# Side-chain substitutions in an antibody Fv directed at a DUF7352 protein

The starting design was an antibody Fv modelled against a DUF7352 domain-containing protein from Actinomycetes. All structures and binding outcomes described here were predicted computationally, and none was measured. Numbering is sequential along each chain.

Target: MGETRTIYRSAIPVDDGQHVLDLTGPIVHVATRSEDYVEVWHIHNPGEPADARTFRVYGTGHPDVEGVHVGTAVTPSGRLVWHLMELGGERRG

Starting design: VH: QVQLQQSGPELVRPGASVKMSCKASGYTFTSYEIHWVKQRPGQALEWIGMINPDSGKATLNQKFRGKATLNVDKSSNTAYMQLSSLTSEDSAVYYCARLNLPKAYWGQGTTLTVSS VL: DIQMTQSPASLSASVGETVTITCRASENIDNQLTWYQQKQGKSPQLLVYNAKNLAEGVPSRFSGSGSGTQFSLKINSLQPEDFGGYFCQHEDGLTYTFGGGTKLEVK

Predicted starting complex, target first:
Amino acid sequence: MGETRTIYRSAIPVDDGQHVLDLTGPIVHVATRSEDYVEVWHIHNPGEPADARTFRVYGTGHPDVEGVHVGTAVTPSGRLVWHLMELGGERRG
Amino acid sequence: QVQLQQSGPELVRPGASVKMSCKASGYTFTSYEIHWVKQRPGQALEWIGMINPDSGKATLNQKFRGKATLNVDKSSNTAYMQLSSLTSEDSAVYYCARLNLPKAYWGQGTTLTVSS
Amino acid sequence: DIQMTQSPASLSASVGETVTITCRASENIDNQLTWYQQKQGKSPQLLVYNAKNLAEGVPSRFSGSGSGTQFSLKINSLQPEDFGGYFCQHEDGLTYTFGGGTKLEVK
Repeated sequence: MGETRTIYRSAIPVDDGQHVLDLTGPIVHVATRSEDYVEVWHIHNPGEPADARTFRVYGTGHPDVEGVHVGTAVTPSGRLVWHLMELGGERRG
Repeated sequence: QVQLQQSGPELVRPGASVKMSCKASGYTFTSYEIHWVKQRPGQALEWIGMINPDSGKATLNQKFRGKATLNVDKSSNTAYMQLSSLTSEDSAVYYCARLNLPKAYWGQGTTLTVSS
Repeated sequence: DIQMTQSPASLSASVGETVTITCRASENIDNQLTWYQQKQGKSPQLLVYNAKNLAEGVPSRFSGSGSGTQFSLKINSLQPEDFGGYFCQHEDGLTYTFGGGTKLEVK
């Protein structure tokens, strides 16, 4: 029985807080169709345990940016740019 | 084991306010939003809003602005919802929930009865 | 402002029958649809996420399908424990919307 990998979408509100996504595969795209959240497309691997991964959204010019850059989304208006950062996500090896 | 334990039933008079609680255990409280959901007897679920326990920022369904206020206490891993200016329309079961796919965890519900 | 229209509102069936419950979104929501089961007097429980993925512990007689605006939950060979309420739900990351629900009753 083969398991099919699928691209799923999750959203992260722009609210100055940490957000955890429980992911089973890599993030493949970051964009947004809203002024108020960032959208994350990721590969879902059925049968893989989910890893809790922590994110924060920063605007251009926000001070004290932390973490590793994941992607950048330009809002539909074109006037806002959100940068998605992964917190505590240091890769090993 | 993730658990959301809600406060007990409330019987209140119209015009009063009530505050109910949702104590989380079995996970890092600040990592996931807490949602609140209303269900009148025999009726559908109605989303009230959510709160990010890390930032304290609440997002409310427009219908509940001015009715519901959401707060958290990080030190006790507890989320709170206050309902104000109660009427009989507020009589319902209220759930708290953690709705982060592929998992969903719901409290047992708090029954509110608003009776003259 | 997305609305979820669920049908039927109630449904009577016998053990062993196969039933289908539907949910329509007012606009395209891709696969962002969740199904819950709620037994009388109990909290909702997750059945299906992202339209077609069974939640942990859910029997294989349940299946979800659909994308875009039309979604279905199918229950093959109903068991006595399957009678109760069923709700669809959508979320976009900021707002959450439930369908009106379906009561599945024993005939």

The heavy chain lay along the target stretch from D15 to D22, where heavy-chain Y32 hydrogen-bonded to D22 and heavy-chain N52 to D15 and H19. The light chain covered target Y8, R9, R33, Y37 and H44. Each design was compared with the working design, the best obtained up to that point.

## The CDR3 loops and their neighbours

The first design combined heavy-chain L101P + light-chain Q32E. The leucine had grazed target D22, and the glutamine had rested against target R9. Predicted binding was stronger, and both substitutions were kept. The proline remained peripheral, while the glutamate added a salt bridge to R9. That charge pairing is the likelier explanation, although it was not tested separately.

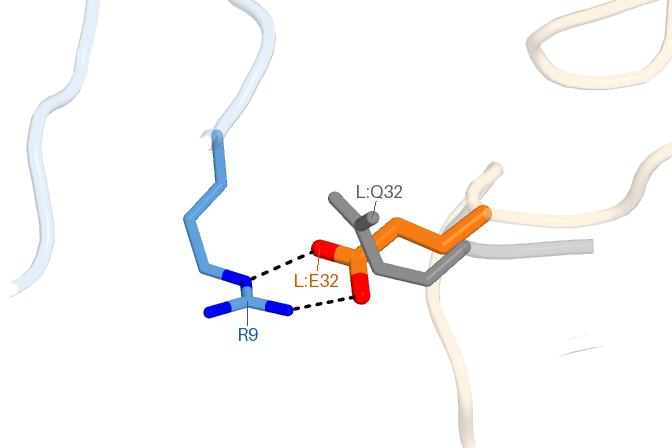
Light-chain Q32E beside target R9, with the old side chain gray, the new one orange and target residues blue. Dashes in these pictures mark polar contacts in a single prediction; some don't hold up in repeat predictions, and the text doesn't count them.

Heavy-chain N100F + P101K replaced two CDR-H3 residues that only brushed target D22. The pair was predicted to weaken binding greatly. The phenylalanine reached target L21, and the lysine came near target R9. Aromatic bulk, an added positive charge or loss of the rigid proline could each have been responsible.

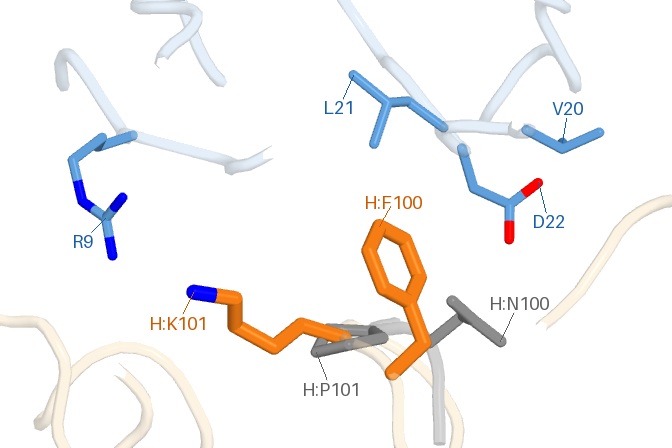
Heavy-chain N100F + P101K with target R9, V20, L21 and D22.

Light-chain D92Y altered a residue whose backbone hydrogen-bonded to target R9 and Y37. Predicted affinity was lower. The tyrosine leaned on R9 and hydrogen-bonded to target R33, but both backbone bonds disappeared. A small acidic residue probably suits this arginine-rich patch better.

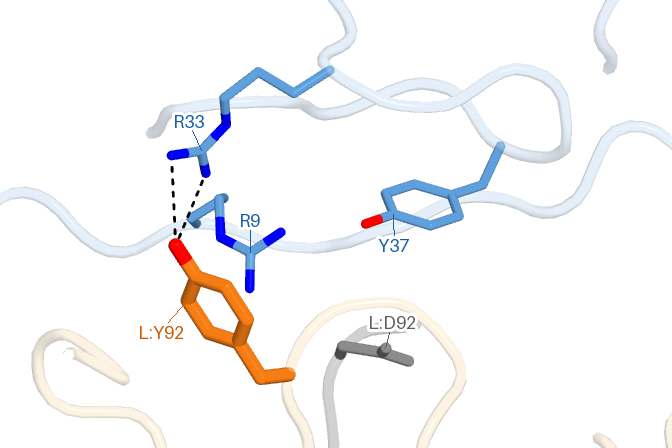
Light-chain D92Y with target R9, R33 and Y37.

Heavy-chain S55L + light-chain D92G changed the same aspartate along with a serine bonded to the backbone of target D15. This design was much less likely to bind, by the model. The leucine lay across target D15, D16 and G17, the glycine made no lasting contact, and heavy-chain N52 and D54 loosened their hold on target Q18. Both sites lost hydrogen bonds, so either may have contributed.

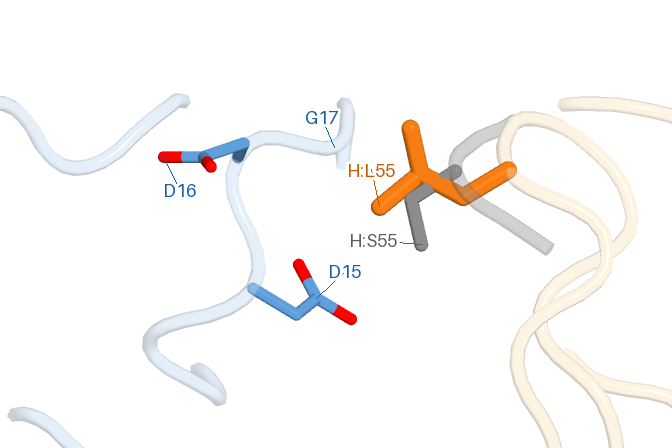
Heavy-chain S55L with target D15, D16 and G17.

In light-chain Y49H + G93S, the original tyrosine had skimmed target H44, and the glycine had sat near target R9, A11, P13 and Y37. Predicted binding was weaker. The histidine met target Y8 and the serine hydrogen-bonded to R9, but light-chain D92 lost its backbone bond to Y37. A side chain at position 93 may have displaced the loop.

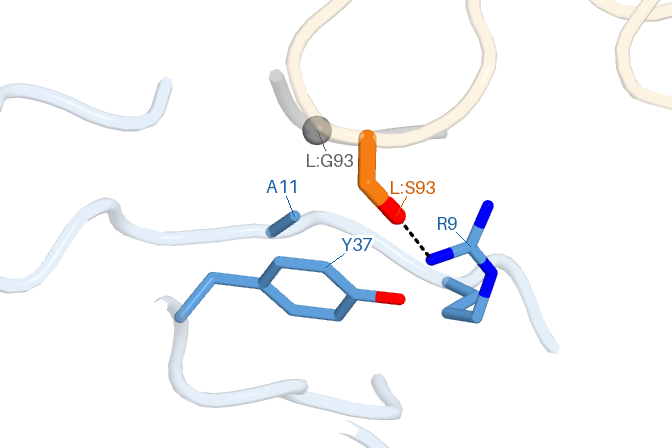
Light-chain G93S with target R9, A11 and Y37.

## CDR-H1, CDR-H2 and CDR-L3

Heavy-chain Y32T replaced a ring that covered target V20 and D22 and hydrogen-bonded to the latter. It was predicted to be severely damaging. Threonine hardly reached the target, and neighbouring heavy-chain S31 lost its packing against V20. The tyrosine apparently supplied both surface coverage and a well-placed hydroxyl.

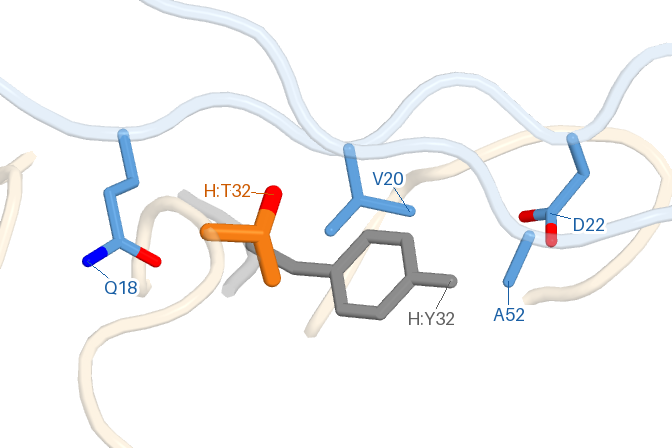
Heavy-chain Y32T with target Q18, V20, D22 and A52.

Light-chain E91Q + T95I involved a glutamate marginally in contact with target R9 and a threonine with no regular target contact. The combination was predicted to be advantageous and entered the working design. Neither new residue engaged the target much, but light-chain D92 gained a salt bridge to target R33, and heavy-chain S55 gained contacts with target D15. The benefit was presumably indirect, perhaps through loop positioning.

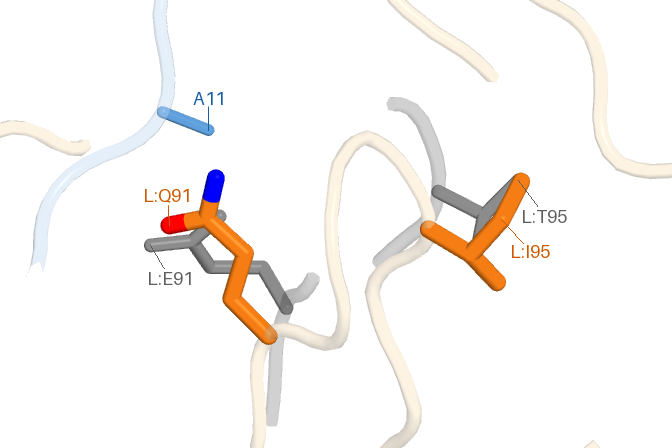
Light-chain E91Q + T95I with target A11.

Heavy-chain S31I + E33T + D54T was combined with light-chain N50L. The original residues had hydrogen-bonded to target V20, H19 and Q18 and touched target Y8, respectively. Predicted affinity was far lower. The model could not place this Fv reliably, so the loss could not be traced to particular contacts.

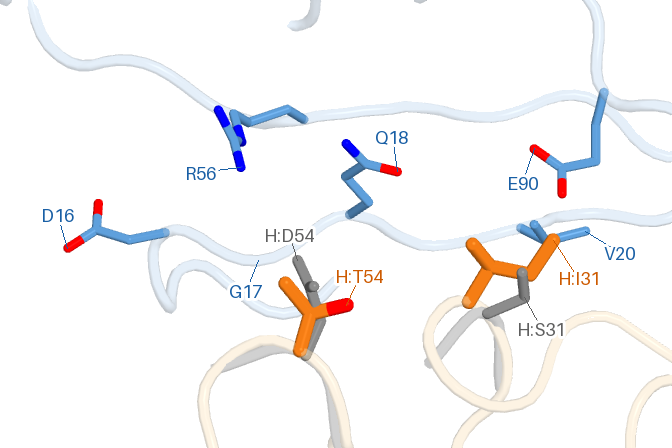
Heavy-chain S31I + D54T with target D16, G17, Q18, V20, R56 and E90.

Light-chain L94R put a charge in place of a leucine nestled against target P13 and Y37. The substitution was predicted to weaken binding. Arginine retained Y37 and formed a salt bridge with target D36, but the P13 contact and the bridge from light-chain D92 to target R33 were lost. The new ion pair seemingly did not compensate.

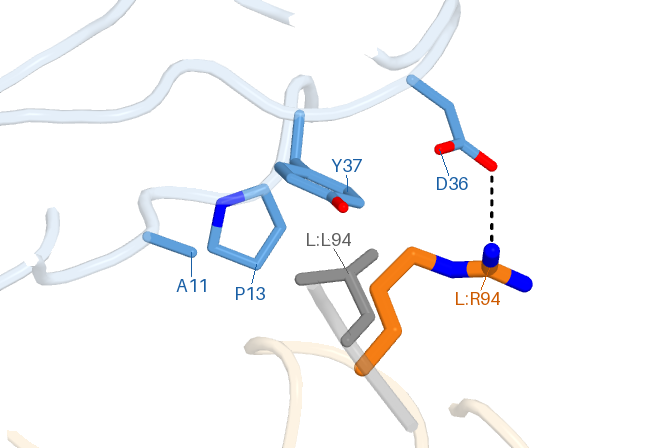
Light-chain L94R with target A11, P13, D36 and Y37.

Another design joined heavy-chain Y32R + D54T + S55D to light-chain N31A. The replaced residues had contacted target V20 and D22, G17 and Q18, D15, and Y8, in that order. Predicted binding was much weaker. Although the arginine paired with D22, the threonine lost the Q18 backbone bond, the alanine left Y8, and the new aspartate faced D15. Like-charge repulsion was one plausible cost among several.

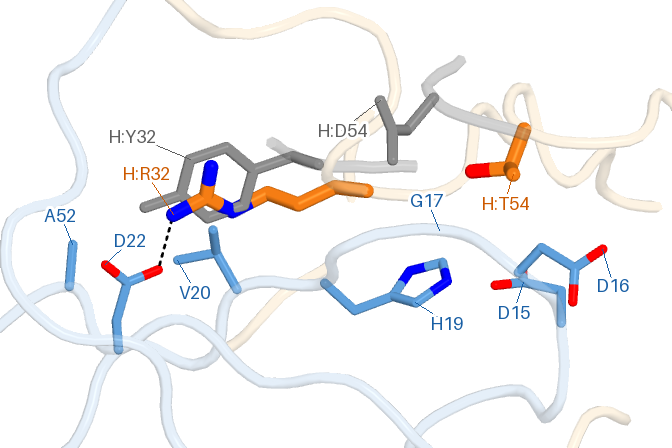
Heavy-chain Y32R + D54T with target D15, D16, G17, H19, V20, D22 and A52.

Heavy-chain S31N + E33F was tested with light-chain N50V + K52I. The serine had shared a backbone hydrogen bond with target V20, the glutamate had bonded to target H19, the asparagine had touched target Y8, and the lysine had no persistent partner. By the model, this design was less likely to bind. The phenylalanine settled against target P13 and H19, and the V20 and Y8 packing at positions 31 and 50 survived. Both hydrogen bonds were gone, however, which may have outweighed the added nonpolar contact.

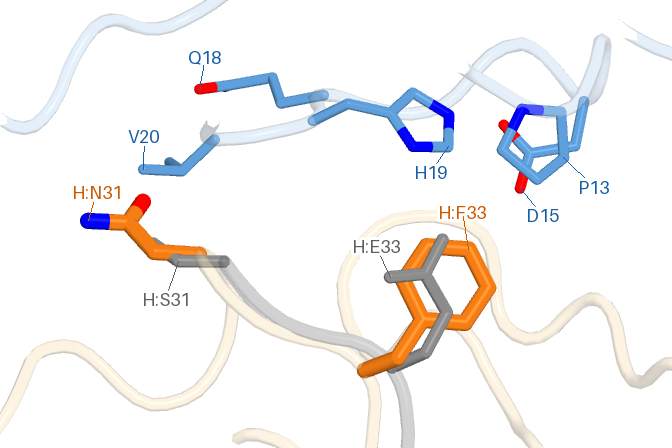
Heavy-chain E33F + S31N with target P13, D15, Q18, H19 and V20.

Light-chain L94A shortened the side chain resting on target P13 and Y37. Predicted affinity fell sharply. Alanine scarcely reached either residue, and the salt bridge from light-chain D92 to target R33 again disappeared. Together with the arginine result, this suggested that leucine filled a nonpolar site and steadied the loop.

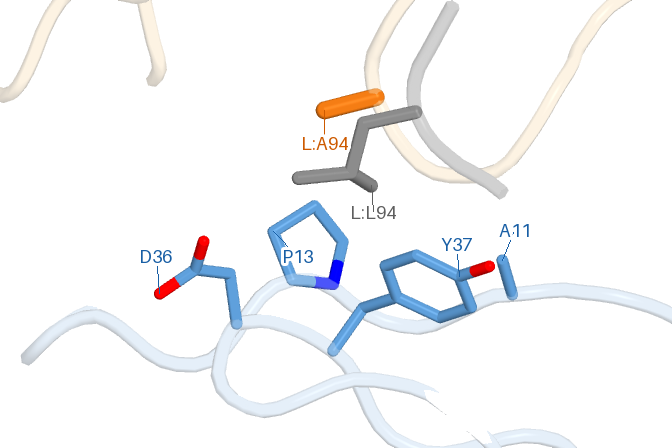
Light-chain L94A with target A11, P13, D36 and Y37.

## The target's D15–D22 stretch and the light-chain contacts

Heavy-chain N100Q lengthened by one methylene a side chain that had only glanced off target D22. It was predicted to strengthen binding and was carried forward. Glutamine hydrogen-bonded to the backbone of target V20 and D22 and lay against target L21. The extra reach probably let its amide satisfy exposed backbone groups, which the earlier phenylalanine side chain could not do.

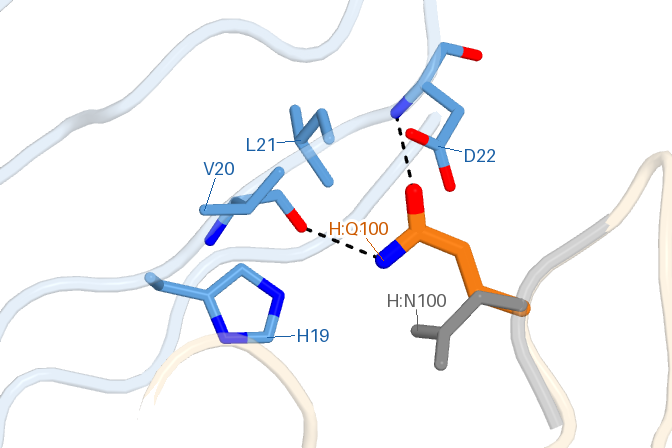
Heavy-chain N100Q with target H19, V20, L21 and D22.

Heavy-chain S55T + light-chain E32Y replaced a serine hydrogen-bonded to target D15 and the glutamate paired with target R9. The design was predicted to bind far more weakly. Threonine made only faint contact around D15, while tyrosine traded the salt bridge for a bond to the R9 backbone. Light-chain D30 paired with R9 instead, apparently without making up for these losses.

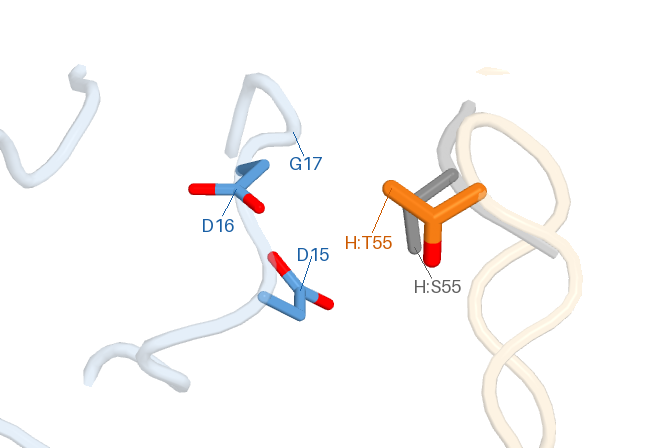
Heavy-chain S55T with target D15, D16 and G17.

Heavy-chain Y27I + D54L changed a tyrosine with no sustained target contact and an aspartate bonded to the backbone of target Q18. The pair was predicted to be highly damaging. Isoleucine likewise stayed off the target, and leucine touched Q18 without the hydrogen bond. Losing that bond would fit the poor predictions for both D54T designs, although the tyrosine may also have supported CDR-H1.

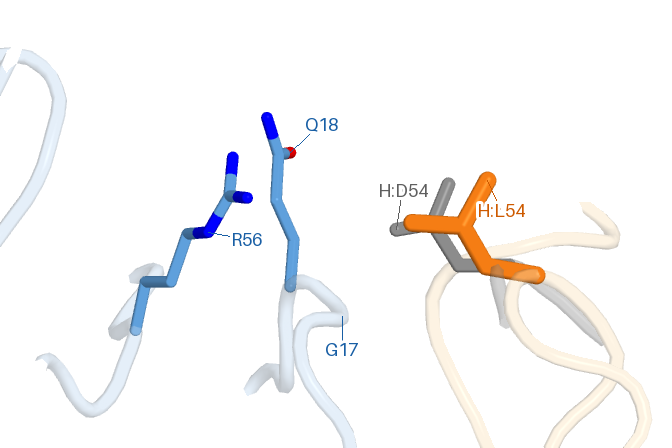
Heavy-chain D54L with target G17, Q18 and R56.

Heavy-chain E33P + S55K was combined with light-chain D30E + N31V. The heavy-chain residues had hydrogen-bonded to target H19 and D15, respectively, while the light-chain aspartate had no stable contact and the asparagine touched target Y8. Predicted affinity was higher, and all four substitutions were adopted. The lysine stretched along target D15, D16 and G17, the proline lost contact, the glutamate grazed target R9, and the valine retained Y8. No salt bridge to the lysine appeared, but its charge may have suited this acidic loop better than leucine, aspartate or threonine. No substitution could be credited alone.

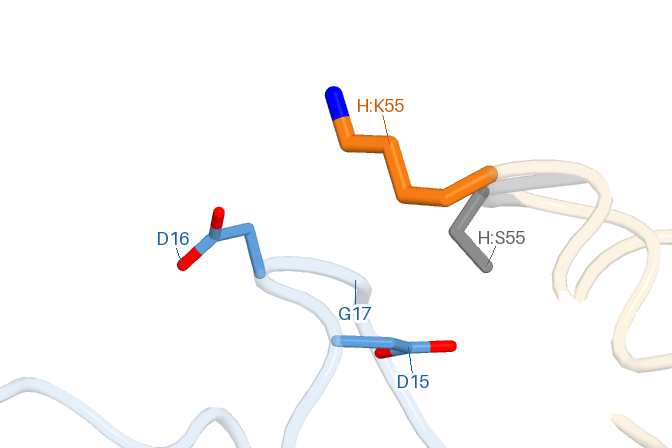
Heavy-chain S55K with target D15, D16 and G17.

Light-chain E30S + V31Y + Y49W + L94F replaced residues lying near target R9, against Y8, against H44, and against P13 and Y37, respectively. Predicted binding weakened markedly. Tryptophan and phenylalanine touched more of the target, but serine and tyrosine made no stable contact, and heavy-chain N52 and Q100 lost interactions with target H19 and L21. The larger rings may have shifted the whole Fv.

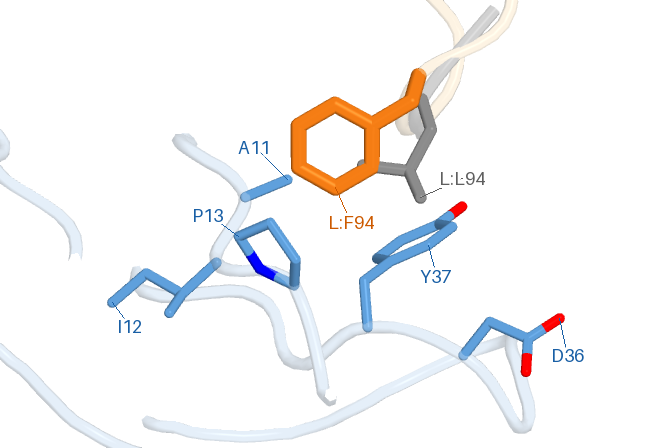
Light-chain L94F with target A11, I12, P13, D36 and Y37.

## The interface as a whole

The best design carried heavy-chain E33P + S55K + N100Q + L101P and light-chain D30E + N31V + Q32E + E91Q + T95I. Its predicted binding was far stronger than that of the starting design, and its interface was modelled with confidence.

Final design: VH: QVQLQQSGPELVRPGASVKMSCKASGYTFTSYPIHWVKQRPGQALEWIGMINPDKGKATLNQKFRGKATLNVDKSSNTAYMQLSSLTSEDSAVYYCARLQPPKAYWGQGTTLTVSS VL: DIQMTQSPASLSASVGETVTITCRASENIEVELTWYQQKQGKSPQLLVYNAKNLAEGVPSRFSGSGSGTQFSLKINSLQPEDFGGYFCQHQDGLIYTFGGGTKLEVK

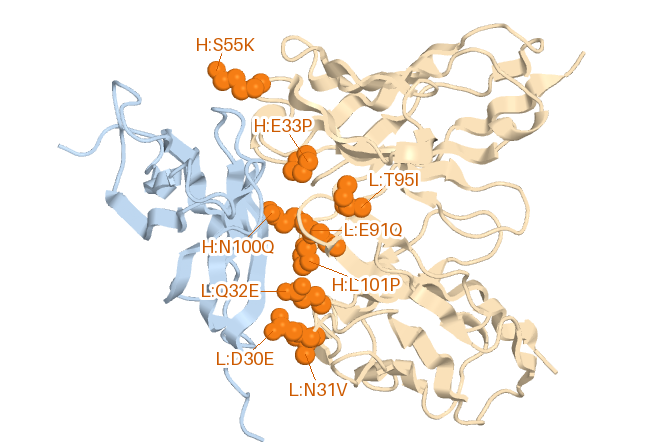
The final complex, with the target pale blue, the binder pale orange and side chains that differ from the start as orange spheres.

On the heavy chain, the predictions favored tyrosine at position 32 over target V20 and D22, and glutamine at 100 to reach the target backbone. The best design also retained hydrogen bonds from heavy-chain S31, N52 and D54 to target V20, H19 and Q18, and placed lysine at 55 beside the acidic D15 loop.

On the light chain, they favored acidic residues at 32 and 92 facing target R9 and R33, and leucine at 94 against target P13 and Y37. Light-chain V31, N50 and N53 covered target Y8, while Y49 met target H44.

The predictions argued against shrinking heavy-chain Y32 or light-chain L94 and, less directly, against giving up the Q18 backbone bond or adding negative charge beside target D15. New rings and salt bridges generally fared poorly when they came at the expense of these established contacts.